Q: The target is a chalcone isomerase domain-containing protein from Flavobacterium: MRLFIISSFILFFSSISAQENKIDYISFKYDISNIVFSDVEIFIVKSFQQSNYYDVTVKYYKFKDQVEKKLKLSPDEFNKILVQFKNIKNDDLFESFESGLDGATTSIEVGTLFYNSINYSIWGLHKEQTNKGSKEFLKTIQMILKIADIKISDFN

The starting binder is a 64-residue minibinder: SKEERKLKRELKEFLKNFPEYVKELKRSPNARAHFLKLFMKRLGSPVDFPKAQKILRSVLREFQ

A model of the two together, with the target as the first chain:
């Protein structure tokens, strides 16, 4: 009886926690300041159409033409990205700060429809850095890129 | 304009589907601005933001 109650309690709290998580969107941007037609944008937002899915809009360039593709994401996949985003630690990110002349800024914003957002914006990030401070941010980027089926050489 | 009528139509449809959002959008300019930016981004709307804000306020007057 005790193990059954504990198991049911864990499942119940997990369900409540998922329902209480009111994050409605994830916005990803990759921008190389000195290169035109290099922006990648991935916007994931709760459907505005009475749905149990999230709308994904991917904008990128083929040569000079902006291309857009759209896809849908399940609540479970959206939550996996959020769980990974929540692993990012601010102190570790501060240690990843760099500056220079020829680099890209990568940003991830999460938030609610009405008030709240958290945005991380890091310059010069790439998968081959030995700096462990950006590890969780890189993993979050890679999850978003995989879902969007986008290749950015800095990350994948 | 055509894009303004589209934005207005889409906002009305959204509020029909999610009437629970009307109260907060009516009472909070910050909620309106934040929401409208996300809504227009999802829709790909080119409407000028100050004008889009006026449109949203106009639509909200049609809801209780």
């Amino acid at each position: 009886m005790r193990l059954f109650i504990i198991s049911s309690f864990i499942l119940f709290f997990s369900s409540i926690s998922a329902q209480e998580n009111k994050i409605d969107y994830i916005s990803f941007k990759y921008d190389i300041s000195n290169i035109v037609f290099s922006d990648v944008e991935i916007f994931i937002v709760k459907s505005f159409q009475q749905s149990n899915y999230y709308d994904v809009t991917v904008k990128y360039y083929k040569f000079k033409d902006q291309v857009e593709k759209k896809l849908k994401l399940s609540p479970d996949e959206f939550n996996k990205i959020l769980v990974q985003f929540k692993n990012i630690k601010n102190d570790d990110l501060f240690e990843s700060f760099e500056s220079g002349l020829d680099g890209a800024t990568t940003s991830i914003e999460v938030g609610t429809l009405f008030y709240n957002s958290i945005n991380y914006s890091i310059w010069g990030l790439h998968k081959e850095q030995t700096n462990k401070g950006s590890k969780e941010f890189l993993k979050t980027i890679q999850m978003i890129l995989k879902i969007a089926d986008i290749k950015i050489s800095d990350f994948n | 304009s055509k894009e303004e009528r589209k934005l207005k139509r889409e906002l009305k449809e959204f509020l029909k589907n999610f009437p629970e959002y009307v109260k907060e959008l009516k009472r909070s300019p910050n909620a309106r601005a934040h929401f409208l930016k996300l809504f227009m981004k999802r829709l790909g709307s080119p409407v000028d933001f100050p004008k889009a804000q006026k449109i949203l306020r106009s639509v909200l007057r049609e809801f209780q």

Where do they meet?

A: The binder's third helix lies across target strands bearing Tyr25, Phe43, Val45 and Asp55. Its second and third helices meet the target loop of Leu113, Phe114 and Tyr115, while binder Phe14, Phe18 and Phe39 touch target Phe48 on another loop. All structures and outcomes here are computed, and none has been checked by experiment.

Q: Call the best design so far the reference, and make each change to that binder. What does arginine in place of Lys41 do?

A: This mutant scores level with the reference, so lysine stays. Both side chains hydrogen-bond to target Ser27, rest on Phe43 and sit near the like-charged Lys29. Arginine adds a salt bridge to target Glu41, with no evident benefit.

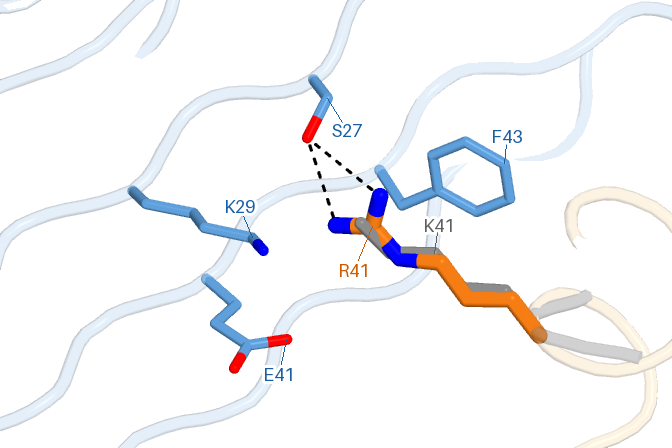
Arginine in place of Lys41, with the old side chain gray, the new one orange, and target Ser27, Lys29, Glu41 and Phe43 blue. In every panel, a dashed line is a polar contact in that particular model; a bond that most other predictions lack is treated as absent in the text.

Q: And phenylalanine in place of Leu38, with asparagine in place of Arg42?

A: The pair scores far below the reference, and no reliable pose emerges. In the reference, Leu38 nestles against target Tyr25, Phe43 and Leu113, and Arg42 forms a salt bridge with target Asp55. A rigid ring may fit poorly at 38, but either change could be responsible.

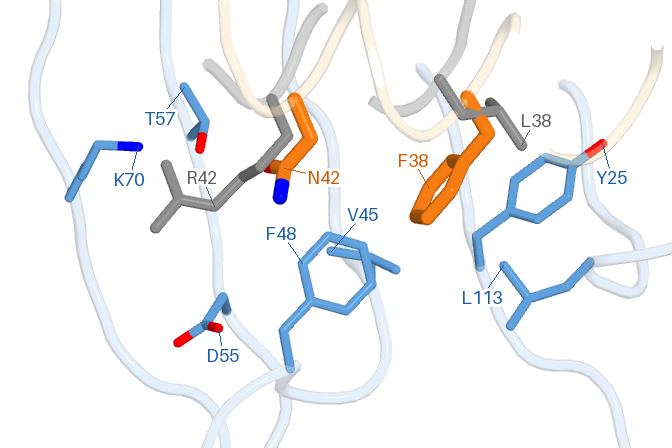
Phenylalanine at 38 and asparagine at 42, with target Tyr25, Phe48, Asp55 and Leu113.

Q: What about glutamine in place of Glu24 and phenylalanine in place of Arg42?

A: They are predicted to diminish binding. Gln24 keeps the hydrogen bond to target Tyr115 but stops packing against it. Phe42 gives up the salt bridge and the contact with target Val45, leaving a nonpolar ring beside the charged Asp55. Binder Phe35 gains contact with target Phe48, apparently too little to compensate.

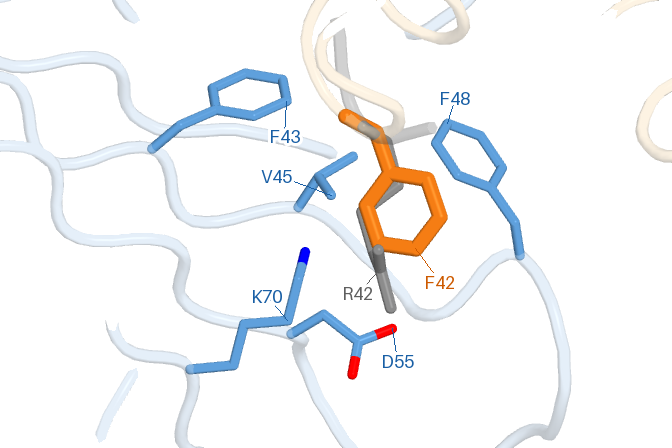
Phenylalanine in place of Arg42, with target Val45, Phe48, Asp55 and Lys70.

Q: Glutamate in place of Phe14, plus tyrosine in place of Phe35?

A: That scores below the reference. Glu14 still touches target Phe48, though a carboxylate is a poor partner for an aromatic face. Tyr35 stays against target Phe114 but loses the backbone hydrogen bond to Leu113. Either could account for the drop.

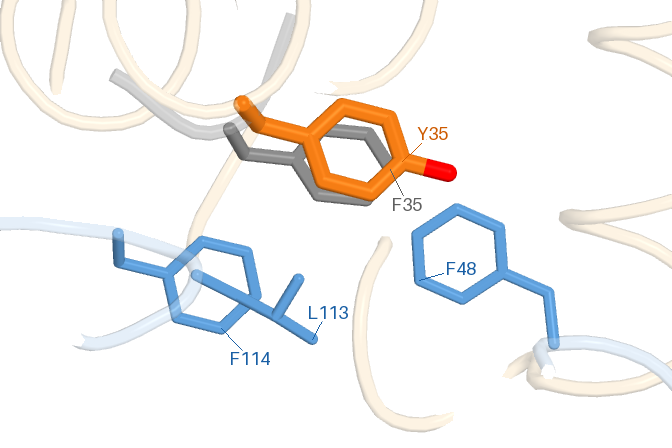
Tyrosine in place of Phe35, with target Phe48, Leu113 and Phe114.

Q: How about threonine in place of Asn17 and tyrosine in place of Leu25?

A: Predicted binding diminishes. Residue 17 only grazes target Phe48 and Gln49 either way. Tyr25 of the binder keeps leucine's contact with target Phe114 and hydrogen-bonds to the Leu113 backbone. However, binder Ala31 and Phe35 come away from Phe114, and Phe35 loses its backbone bond, suggesting that the larger ring crowds its neighbours.

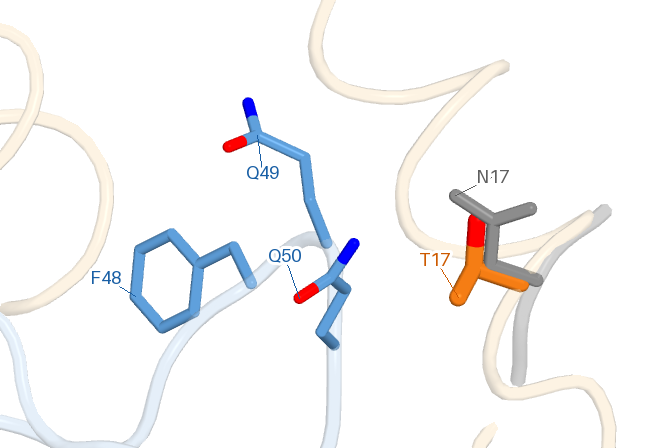
Threonine in place of Asn17, with target Phe48, Gln49 and Gln50.

Q: What happens with aspartate in place of Arg42?

A: It is predicted to boost binding, and this mutant becomes the reference. Arginine pairs with target Asp55 but lies near the positive Lys70. Aspartate still packs against Val45, Phe48 and Asp55, and gains a backbone hydrogen bond to Lys70. Binder His34 now reaches target Tyr25 and binder Phe35 reaches Phe48, although binder Lys41 loses its bond to Ser27. Perhaps the shorter, negative side chain suits Lys70 and lets the helix settle, outweighing the new repulsion from Asp55.

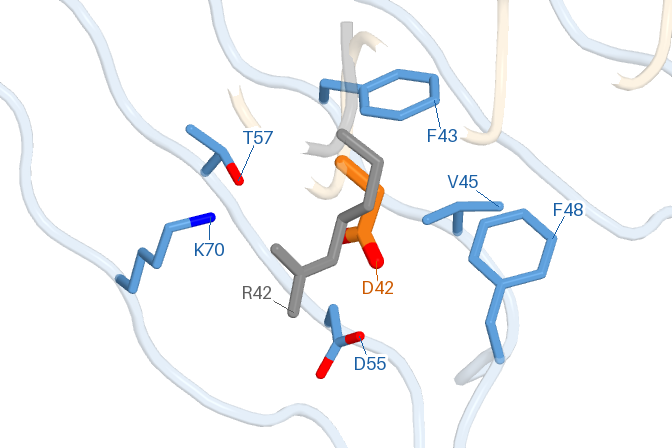
Aspartate in place of Arg42, with target Val45, Phe48, Asp55 and Lys70.

Q: Valine in place of His34, together with isoleucine in place of Phe39?

A: These score far below the reference, with no dependable placement on the target. His34 normally touches target Tyr25 and the Leu113 to Tyr115 loop and hydrogen-bonds to the Thr112 backbone, while Phe39 meets target Phe48. Both replacements branch near the backbone, which helices tend to disfavor, and valine's side chain cannot hydrogen-bond.

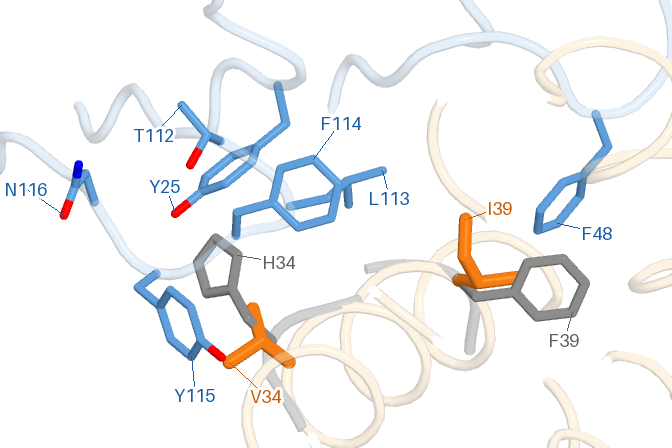
Valine at 34 and isoleucine at 39, with target Tyr25, Phe48, Thr112 and Phe114.

Q: And phenylalanine in place of Tyr21, with leucine in place of Phe39?

A: Predicted binding diminishes sharply, and the pose is uncertain. Tyr21, which lies against target Leu113 and Phe114, loses only a hydroxyl, whereas position 39 loses its ring beside target Phe48. Both mutants lacking that ring fare badly, which casts suspicion on its removal without isolating it.

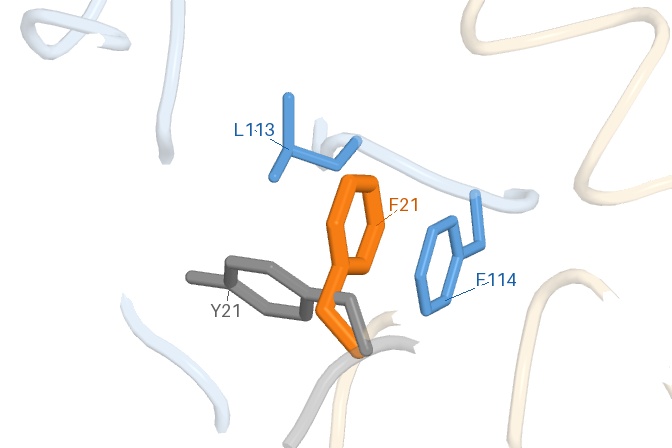
Phenylalanine in place of Tyr21, overlaid on the reference pose, with target Leu113 and Phe114.

Q: What does serine in place of Leu38 do?

A: It scores far below the reference and leaves no trustworthy pose. A small polar side chain probably cannot fill the hydrophobic space that leucine occupies between target Tyr25, Phe43 and Leu113.

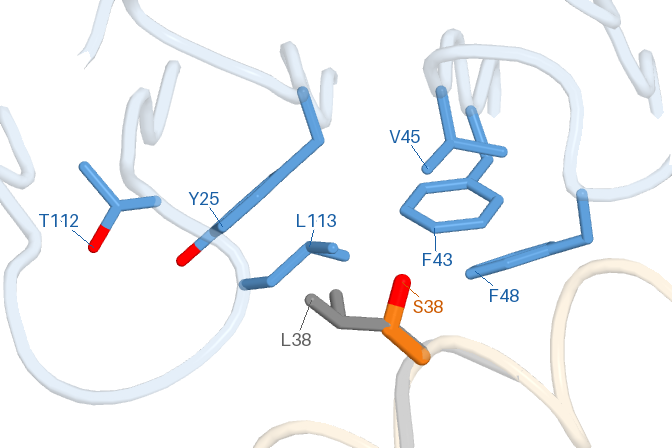
Serine in place of Leu38, overlaid on the reference pose, with target Tyr25, Phe43 and Leu113.

Q: Histidine in place of Glu24, and isoleucine in place of Leu38?

A: The mutant falls far below the reference, again without a clear pose. Glu24 normally packs against target Phe114 and Tyr115 and hydrogen-bonds to the latter. Isoleucine matches leucine's size but branches earlier, so shape may matter at 38, though the histidine could also be responsible.

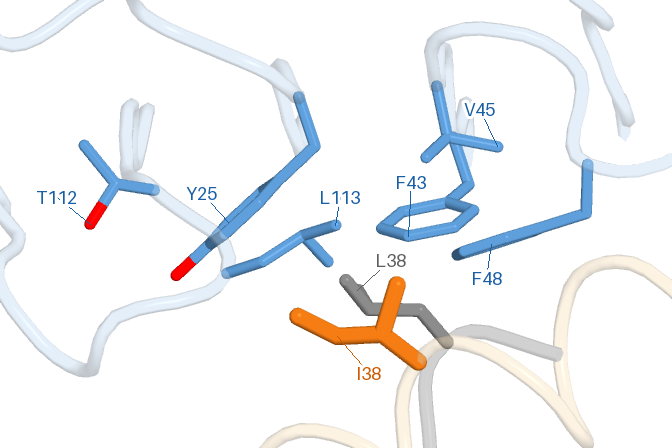
Isoleucine in place of Leu38, with target Tyr25, Phe43 and Leu113.

Q: What about asparagine in place of His34, with arginine in place of Lys41?

A: This scores above the reference, and both changes carry forward. Asn34 trades histidine's broad packing and its bond to the target Thr112 backbone for packing and a backbone hydrogen bond at Phe114. Where lysine only touches target Phe43, Arg41 also bonds to Ser27 and forms a salt bridge with target Glu41, despite the nearby Lys29. Arginine alone is neutral in the starting design, but that design lacks Asp42, so the credit cannot be divided.

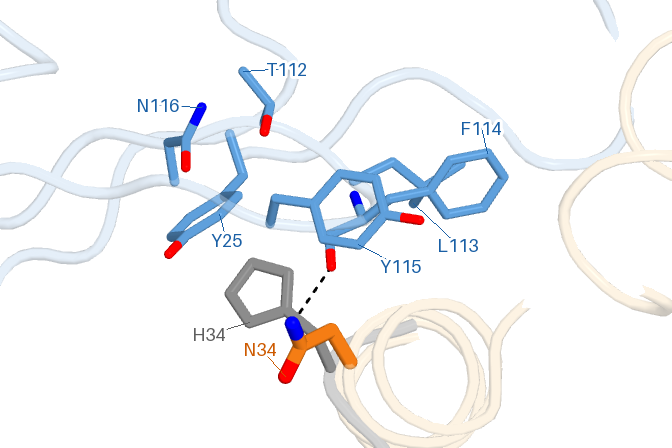
Asparagine in place of His34, with target Tyr25, Thr112, Phe114 and Tyr115.

Q: Tyrosine in place of Phe14, and asparagine in place of Tyr21?

A: Together they are predicted to boost binding, giving a new reference. Tyr14 keeps an aromatic ring against target Phe48. The smaller Asn21 retains contact with target Phe114 and lets go of Leu113. These contacts do not explain the gain.

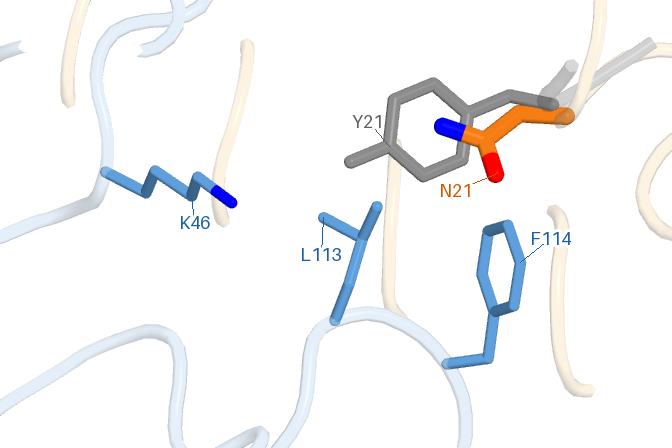
Asparagine in place of Tyr21, with target Lys46, Leu113 and Phe114.

Q: How do leucine in place of Phe18 and glycine in place of Ser28 fare?

A: They score below the reference. Phe18 spans target Phe48, Gln49 and Gln50, and Ser28 hydrogen-bonds to target Tyr115. Neither replacement stays in touch with the target, so losing the ring, the hydroxyl or both probably loosens the binder's hold.

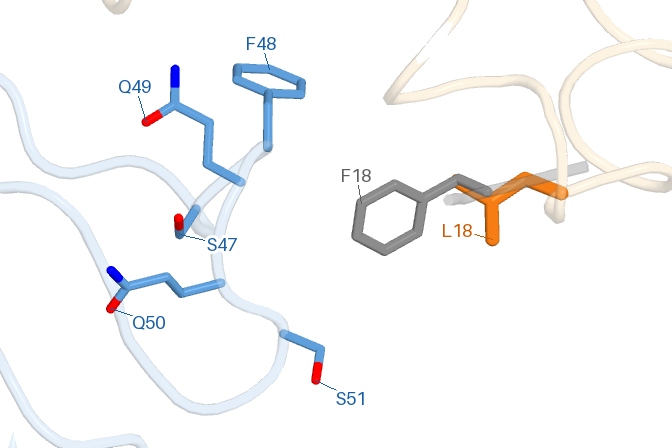
Leucine in place of Phe18, with target Phe48, Gln49 and Gln50.

Q: And valine in place of Leu38?

A: It is predicted to diminish binding greatly. Valine still touches target Tyr25, Phe43 and Leu113, and adds Phe48, while binder Asp42 stops packing against target Asp55. The shorter side chain may fill the space less snugly, even with the same neighbours.

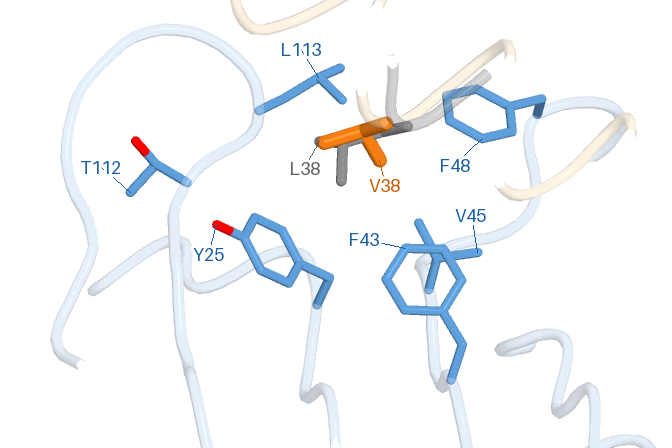
Valine in place of Leu38, with target Tyr25, Phe43, Phe48 and Leu113.

Q: Lysine in place of Arg27, plus leucine in place of Arg41?

A: The result scores below the reference. Binder Arg27 only brushes target Tyr115, and lysine makes no lasting contact. Leu41 keeps the packing on target Phe43 but cannot bond to Ser27 or Glu41, which seems the likelier cost.

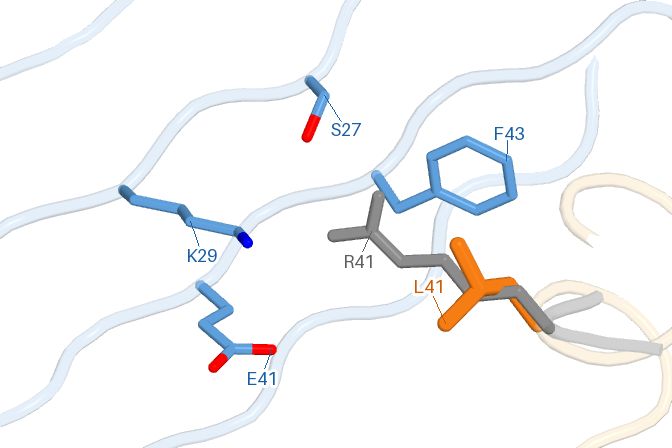
Leucine in place of Arg41, with target Ser27, Lys29, Glu41 and Phe43.

Q: What does valine in place of Ala31 do?

A: Predicted binding diminishes. Alanine tucks against target Phe114 and Tyr115, whereas valine meets only Phe114. Binder Asn34 picks up Tyr115, but binder Glu24 loses its hydrogen bond to that residue and binder Phe18 leaves target Phe48 and Gln49. The extra bulk seems to shift the binder.

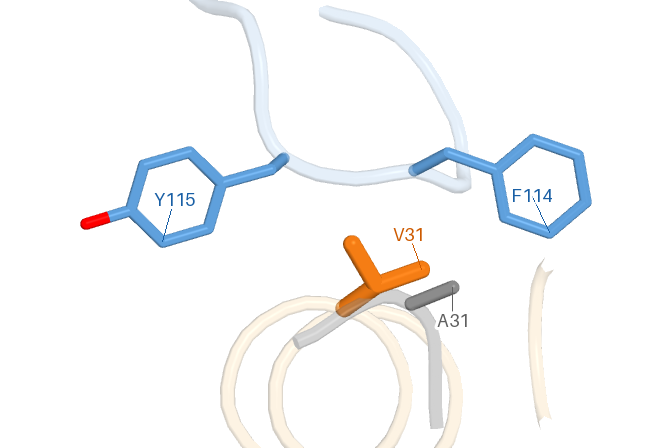
Valine in place of Ala31, with target Phe114 and Tyr115.

Q: And tyrosine in place of Leu38?

A: It scores below the reference. Tyrosine keeps leucine's contacts with target Tyr25, Phe43 and Leu113 and adds a hydrogen bond to Tyr25. The contacts give no clear reason for the drop, though a flat ring may fit less well.

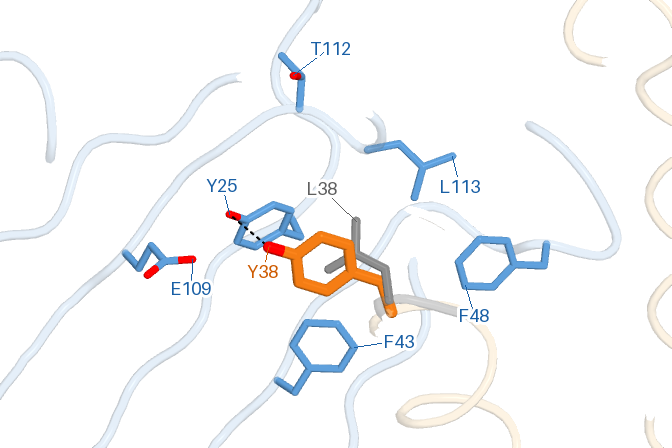
Tyrosine in place of Leu38, with target Tyr25, Phe43 and Leu113.

Q: What about glutamate in place of Tyr14, with tyrosine in place of Arg27?

A: That mutant lands far below the reference, with no convincing pose. Binder Arg27 has little contact to lose, while glutamate replaces a ring on target Phe48 with a charge. This echoes the earlier Glu14 mutant, although both include a second change.

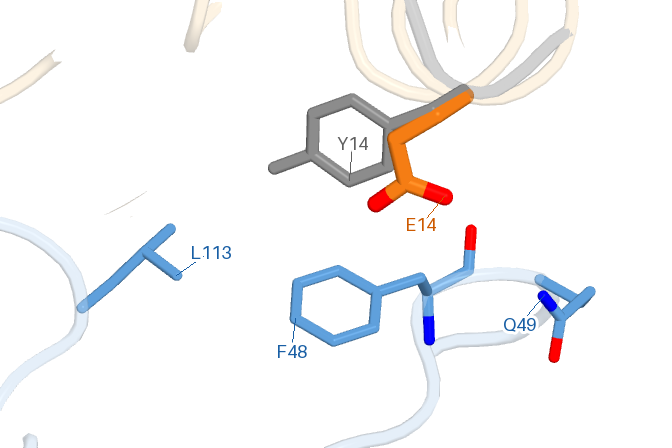
Glutamate in place of Tyr14, overlaid on the reference pose, with target Phe48, Gln49 and Leu113.

Q: Which design comes out best?

A: The one carrying Tyr14, Asn21, Asn34, Arg41 and Asp42 scores far above the start and has a confidently predicted interface: SKEERKLKRELKEYLKNFPENVKELKRSPNARANFLKLFMRDLGSPVDFPKAQKILRSVLREFQ

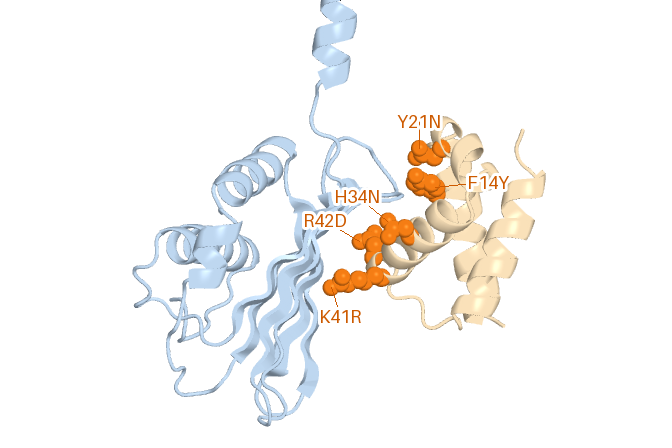
The final complex, with the target pale blue, the binder pale orange and the side chains that differ from the start as orange spheres.

Q: So what does this target want from a binder?

A: The predictions favor leucine at binder position 38, against target Tyr25, Phe43 and Leu113; serine, valine and tyrosine each do worse alone. They favor aromatic rings at binder positions 14, 18, 35 and 39 around target Phe48, though that evidence comes from paired changes.

Along target Phe114 and Tyr115, the best design has a small Ala31, a hydrophobic Leu25, polar Asn21 and Asn34, and hydrogen bonds from Glu24 and Ser28. On the strands, the predictions favor aspartate at binder position 42 near target Lys70, and a long positive side chain at 41 near target Ser27 and Glu41.

They argue against reshaping Leu38, adding bulk at 31 and, less certainly, adding bulk at 25 or putting a negative charge at 14. An extra hydrogen bond or salt bridge does not by itself ensure better predicted binding.